The starting design was a nanobody modelled against a DUF1488 domain-containing protein from Bradyrhizobium. All structures and effects on binding here were computational predictions, and none was measured.

Target: MDGFKIKIARIEIISPNERGEDLRLAFQFESDQTSFSLPVFLNSREFDDTEVVEVARSKLYEVFRQLCDQCKVWQLSDDERRKLASINARPAS

Starting nanobody: QVQLQESGGGLVQAGGSLRLSCAASGSIEDGDIITWYRQAPGKQREWVATMFGVDILRYASSVEGRFTLSRDNAKNTVYLQMNSLKPEDTAVYYCNLADINEQYWGQGTQVTVSS

Predicted complex (target, then binder):
């Protein structure tokens, strides 16, 4: 129920970029709140084919860690949340 | 919790052909990575071929042109067609399936190529 369903929706061979990355893995994330896709790019010559998924997941973890740190100040305090709710309170009719 | 079963190995004379099967107990998904390895006695496991998803096929240089991957989604099975077999192809052949969470290995099937 809670959390994301995560799958690899597509794997593609692409022309190598400047870092030699020739694989593109499209990860799909689904939850009750949102859904999105993220590509991960890998150089297939740097690891065993059985390690591809593990390496891709590790790169995604670092992306999510950085984003979480950057968005940390976006959290509302309990006071801020209560303040917003009082602004939207309906007057008695 | 996928289980893999390899089959189709056996004894064959040089120049002959065999088709190996890797049957999965559940669905093989389009994002799954299926890899064949082989291991001869006393040697390290050697990469043979990989199917990335549904249509991306890679082969070790030692087998390219002789071995062909294919899949049958209705049977949840991947095949390795091995033609023009050589004595150096003698090994236990293993199938690996990697999904988003886990890797799964079969028990292997013996291929023996006599000279």
């Amino acid at each position: 129920m809670d959390g994301f369903k995560i799958k690899i929706a597509r794997i593609e061979i692409i022309s190598p970029n400047e870092r030699g990355e020739d694989l593109r893995l499209a990860f799909q994330f689904e939850s009750d709140q949102t859904s999105f896709s993220l590509p991960v790019f890998l150089n297939s010559r740097e690891f065993d084919d059985t390690e591809v998924v593990e390496v891709a997941r590790s790169k995604l973890y670092e992306v999510f860690r950085q984003l979480c740190d950057q968005c940390k100040v976006w959290q509302l305090s309990d006071d801020e949340r209560r303040k917003l709710a009082s602004i939207n309170a309906r007057p008695a009719s | 919790q996928v289980q893999l079963q390899e089959s189709g190995g056996g004894l064959v004379q040089a120049g002959g052909s065999l088709r190996l099967s890797c049957a999965a107990s559940g669905s093989i998904e389009d994002g799954d990575i299926i890899t064949w390895y082989r291991q001869a006695p006393g040697k390290q496991r050697e990469w043979v071929a990989t199917m990335f998803g549904v249509d991306i096929l890679r082969y070790a240089s030692s087998v390219e042109g002789r071995f062909t991957l294919s899949r049958d989604n209705a049977k949840n099975t991947v095949y390795l067609q091995m033609n023009s077999l050589k004595p150096e192809d003698t090994a236990v052949y293993y199938c690996n399936l990697a999904d988003i969470n886990e890797q799964y290995w079969g028990q292997g099937t013996q291929v023996t190529v006599s000279s």

Numbering runs sequentially along each chain, without an antibody scheme. The binder lay across a target strand and a neighbouring helix. Its I33, F52 and I56 covered a largely hydrophobic surface that included target I11, I13, L23, V52 and V53, while I100 in CDR3 rested against target I6, F27 and R57.

Polar contacts gathered at the start of the helix. Binder Y37 hydrogen-bonded to target D48, and target D49 received hydrogen bonds from binder W47 and T50 and a salt bridge from R58. Binder T35, N96 and Q103 surrounded the target's own T50.

## Step 1: G31S/T50Y/F52L/R58D

Predicted affinity decreased with G31S/T50Y/F52L/R58D, and the variant could not be placed reliably on the target. Binder T50, F52 and R58 had all contacted target D49. Exchanging a salt-bridging arginine for a like-charged aspartate and a small threonine for a bulky tyrosine may have disrupted that site, though no substitution could be blamed individually.

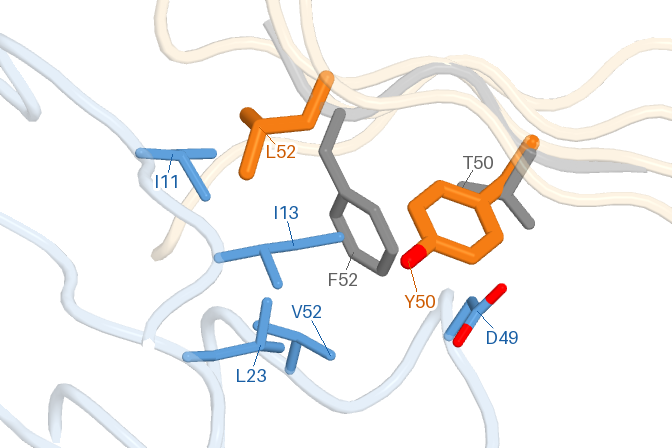
F52L and T50Y laid onto the earlier pose near target I11, L23 and D49, with old side chains gray, new ones orange and target residues blue. Dashes in these pictures mark polar contacts in a single prediction; the discussion ignores those that don't recur across predictions.

## Step 2: I33T

I33T, in CDR1, was expected to reduce affinity. Isoleucine had packed against target I11, V52 and V53, whereas threonine only grazed I11 and V53. The hydrogen bonds from binder Y37 and T50 also disappeared. A smaller, polar side chain probably suited this hydrophobic patch poorly.

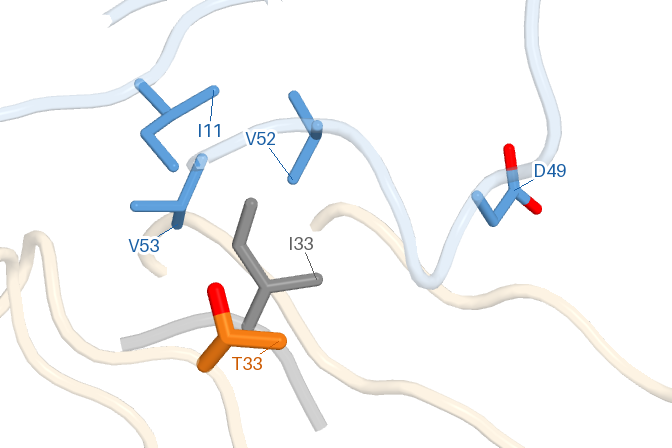
I33T beside target I11, D49, V52 and V53.

## Step 3: N101I

The CDR3 substitution N101I was predicted to be tolerated. Both residues hydrogen-bonded to target R57 through their backbone, which likely explains the indifference to the side chain. Binder R58 lost its salt bridge without evident cost. The starting design remained the baseline.

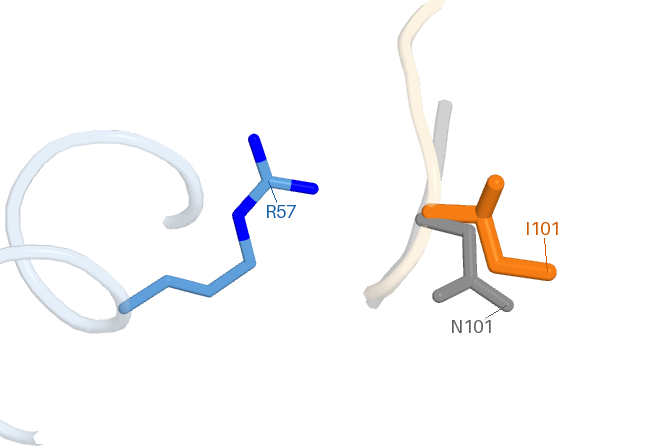
N101I beside target R57.

## Step 4: T35V/Q103N

T35V/Q103N was expected to enhance affinity and became the baseline. In CDR1, valine replaced threonine's hydroxyl with a methyl group and extended the packing from target T50 to D49. In CDR3, the shorter asparagine kept the hydrogen bond to the target T50 backbone but gave up packing on that residue. Either substitution, or both, could have supplied the gain.

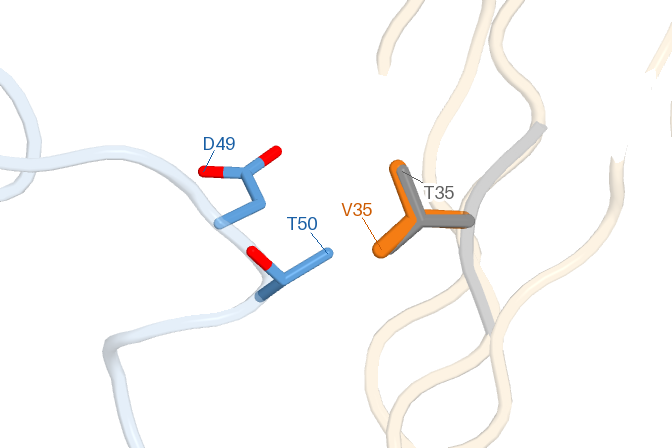
T35V beside target D49 and T50.

## Step 5: G31E/N103M

G31E/N103M was predicted to be damaging. Glutamate packed against target I8, which the CDR1 glycine had only brushed. Methionine packed against target T50 but lost asparagine's hydrogen bond to its backbone. The missing bond and the new bulk and charge at binder position 31 were both plausible costs.

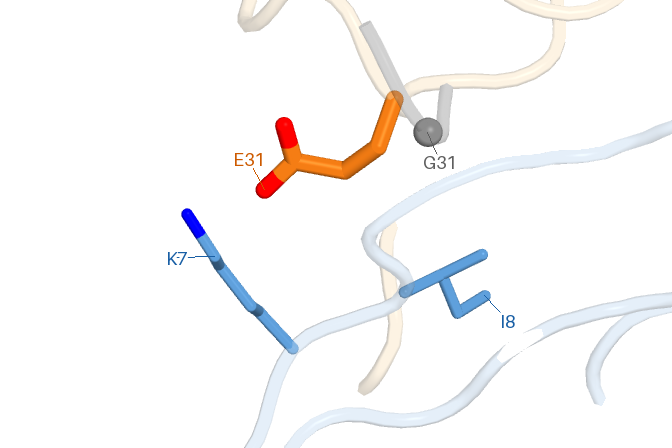
G31E beside target K7 and I8.

## Step 6: I28L/V35T

With I28L/V35T, predicted affinity decreased. Neither residue at binder position 28 made a lasting target contact. The restored threonine sat more loosely against target D49 and T50 than valine had, and binder I100 lost contact with target K7. Looser packing may have mattered, but so may an indirect effect of leucine on CDR1.

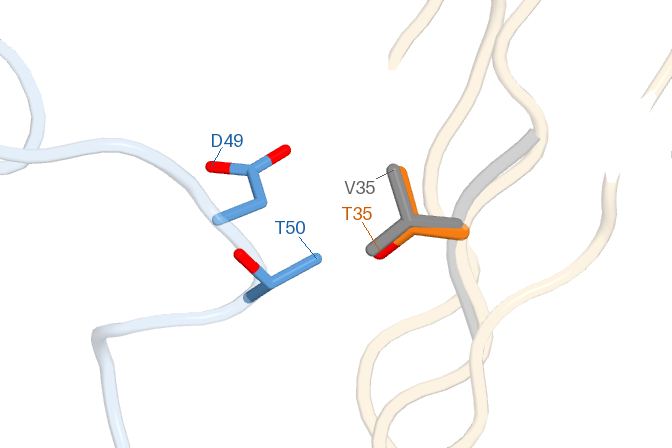
V35T beside target D49 and T50.

## Step 7: N101S

N101S left predicted affinity essentially unchanged and was not kept. Serine preserved the backbone hydrogen bond to target R57, as isoleucine had, again suggesting that this side chain contributed little.

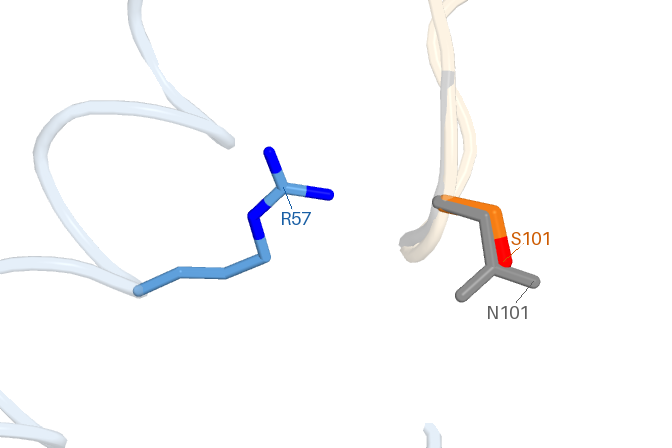
N101S beside target R57.

## Step 8: D55W

D55W, in CDR2, was predicted to be advantageous and entered the baseline. Aspartate had made no consistent target contact, while tryptophan lay along A9, R10 and I11 of the target strand. Neighbouring binder I56 also gained packing on I11. The broad indole ring probably helped by burying strand surface that the short, charged aspartate had left uncovered.

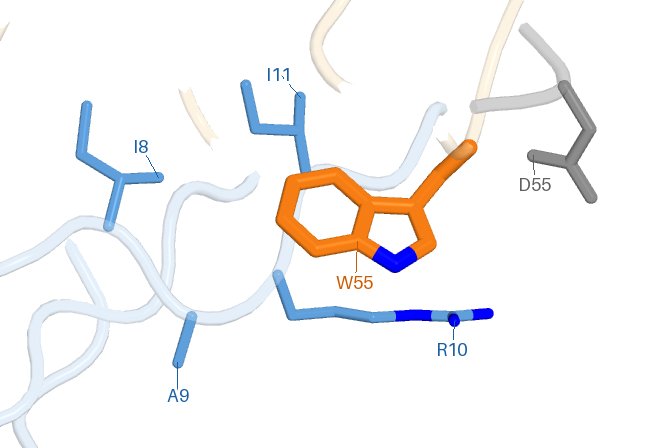
D55W beside target I8, A9, R10 and I11.

## Step 9: G31R/G53V/I56V/D99E

Predicted affinity decreased sharply with G31R/G53V/I56V/D99E. Arginine packed on target I8 and A9 and hydrogen-bonded to the I8 backbone, but brought a positive charge close to target K7. Binder V53 made no lasting contact, E99 stayed peripheral, and V56 kept target I13 while losing I11 and E12. Binder W55 also came away from target A9 and R10. Charge repulsion and thinner coverage of the strand may both have contributed.

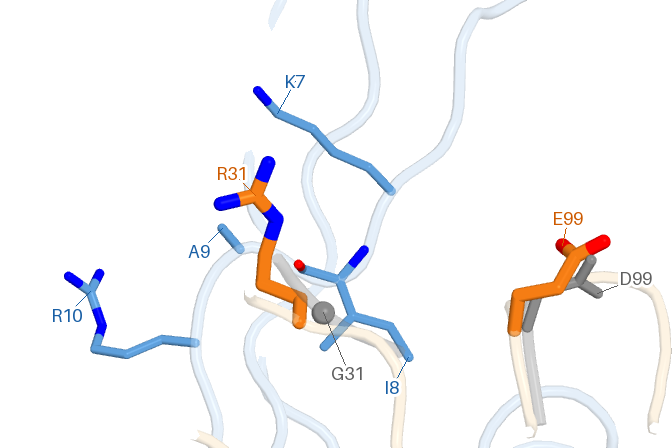
G31R and D99E, with target K7, I8, A9 and R10.

## Step 10: G31S/T50H/I56L/N103Y

G31S/T50H/I56L/N103Y was expected to reduce affinity greatly. No dependable binding pose emerged, so the new contacts could not be read. Binder T50 and N103 had hydrogen-bonded to target D49 and the target T50 backbone, respectively, and larger rings may not have fitted there. The effects of G31S and I56L could not be separated from theirs.

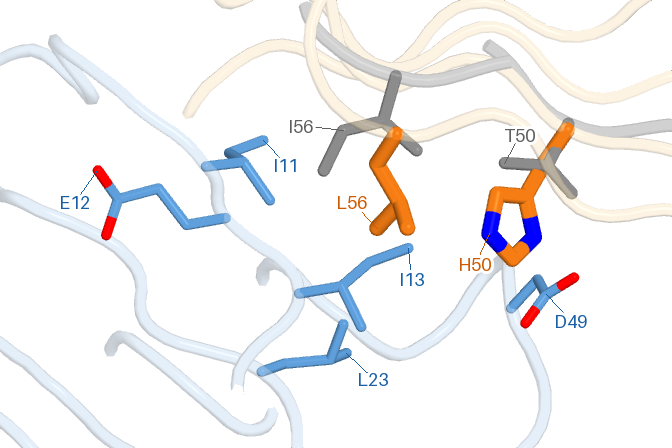
I56L and T50H, with target I11, E12, I13, L23 and D49.

## Step 11: I33V/V35T/D99Q/E102G

Predicted affinity increased with I33V/V35T/D99Q/E102G, which became the baseline. Binder V33 retained packing only on target V53, and T35 only on target T50. Q99 and G102 remained at the fringe, but nearby A98 now packed on target V53 and I100 gained target I8. Binder N101 lost its backbone hydrogen bond.

Removing two negative charges from CDR3 may have let the loop settle better beside an acidic stretch of the target, although no substitution was isolated. V35T had also appeared in the unfavourable step 6, so neither threonine nor valine was established as better there.

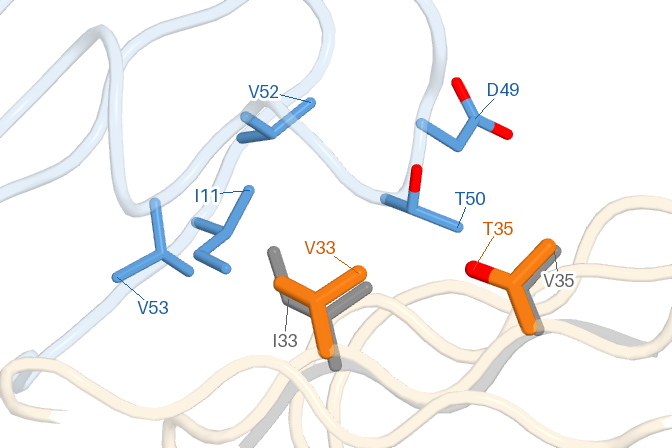
I33V and V35T beside target I11, D49, T50, V52 and V53.

## Step 12: A98W

A98W was predicted to be damaging. Alanine had packed on target V53 alone, whereas tryptophan spread over target T50, V53, E54 and R57 and hydrogen-bonded to the T50 backbone. Meanwhile, binder N103 lost its own bond to that backbone, and Y37 lost packing on target D48. The large ring apparently displaced existing interactions that were worth more than those it added.

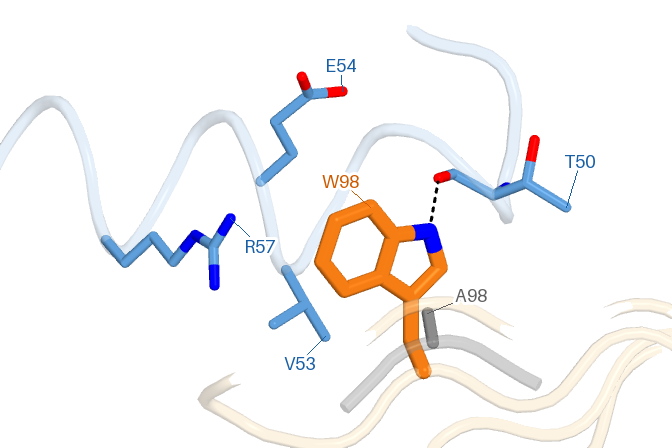
A98W beside target T50, V53, E54 and R57.

## Step 13: G31S/N96T

G31S/N96T brought a large decrease in predicted affinity. Serine packed on target I8, while binder W55 lost the contact it had by then acquired with that residue. In CDR3, threonine packed on target T50 as asparagine had. These modest shifts did not explain the size of the loss.

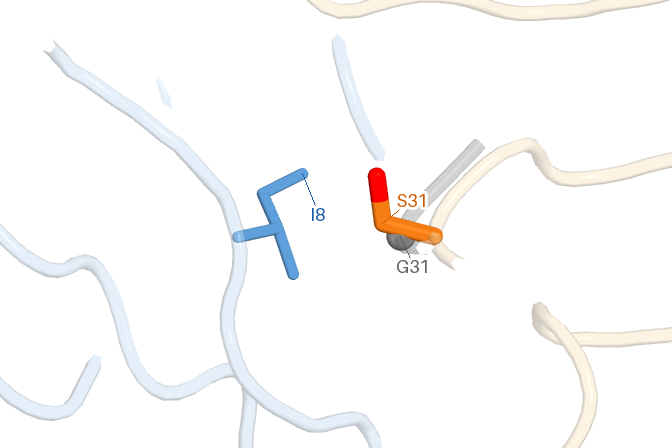
G31S beside target I8.

## Step 14: F52Y

F52Y, in CDR2, was predicted to be tolerated, and the baseline stayed as it was. Tyrosine kept the packing on target I11 and D49, exchanged target V52 for L23, and added a hydrogen bond to D49. That bond may only have repaid the cost of removing water from the hydroxyl.

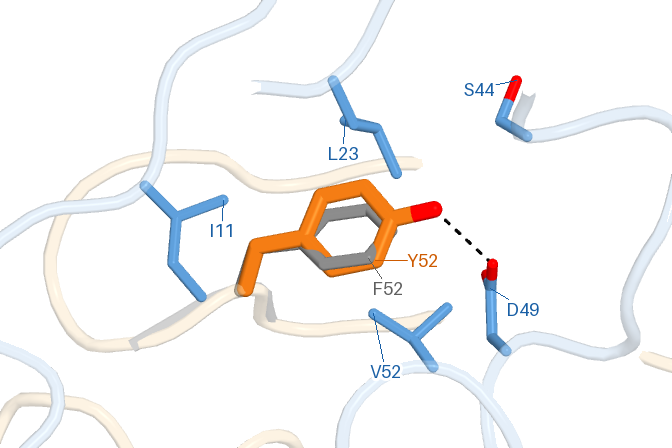
F52Y among target I11, L23, S44, D49 and V52.

## Step 15: G31T/F52Y

G31T/F52Y was expected to reduce affinity severely. Because F52Y alone had been neutral, the comparison pointed to G31T, at least alongside tyrosine, which again bonded to target D49. Threonine packed on target I8 and A9 and hydrogen-bonded to the I8 backbone. However, binder W55 lost both of those residues and I100 lost I8. Glycine may have left room for these larger side chains, or allowed a CDR1 conformation that other residues resist.

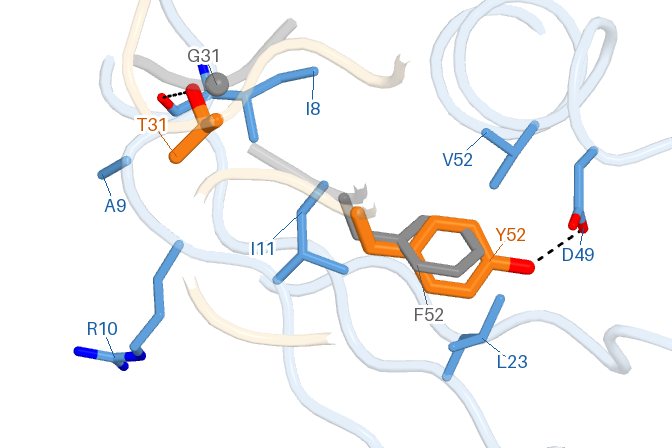
F52Y and G31T, with target I8, A9, R10, I11, L23, D49 and V52.

## Step 16: W55G/I56L

Predicted affinity decreased with W55G/I56L. Glycine gave up all of tryptophan's packing along target I8 to I11, and leucine held target E12 and I13 but not I11. Binder I100 also lost target I8. Removing the ring was the likelier cause, given step 8, though leucine may have added to the loss.

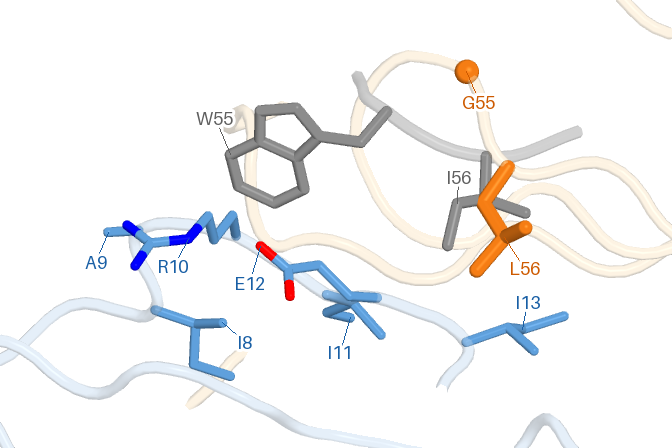
I56L and W55G along target I8 to I13.

## The final design

The best design came from step 11 and differed from the start by I33V/D55W/D99Q/E102G/Q103N, with position 35 back at threonine. Its interface was modelled with confidence, and its predicted affinity was far higher than that of the starting nanobody.

Final nanobody: QVQLQESGGGLVQAGGSLRLSCAASGSIEDGDVITWYRQAPGKQREWVATMFGVWILRYASSVEGRFTLSRDNAKNTVYLQMNSLKPEDTAVYYCNLAQINGNYWGQGTQVTVSS

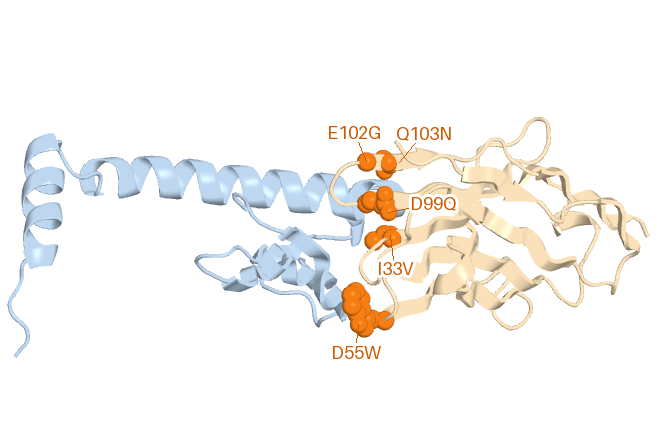
The final complex, with the target pale blue, the binder pale orange and side chains that differ from the start as orange spheres.

## What the predictions favoured

Along the target strand from I6 to I13, the predictions favoured hydrophobic coverage: tryptophan at binder position 55, supported by isoleucines at 56 and 100 and an aromatic ring, phenylalanine or tyrosine, at 52. Against target V53, compact nonpolar residues appeared to suit best, with valine or isoleucine at 33 and alanine at 98.

Around target D48, D49 and T50, the best design kept hydrogen bonds from binder Y37, W47, T50 and N103, with T35, N96 and W105 packed against target T50. Position 101 accepted varied side chains, and uncharged residues at 99 and 102 accompanied a predicted gain.

The predictions argued against threonine at binder position 33, tryptophan at 98 and, less directly, rings at 50. Every variant that replaced binder G31 also fared worse, although each carried other substitutions. Added contacts were no guarantee of higher predicted affinity, particularly when neighbouring binder residues lost theirs.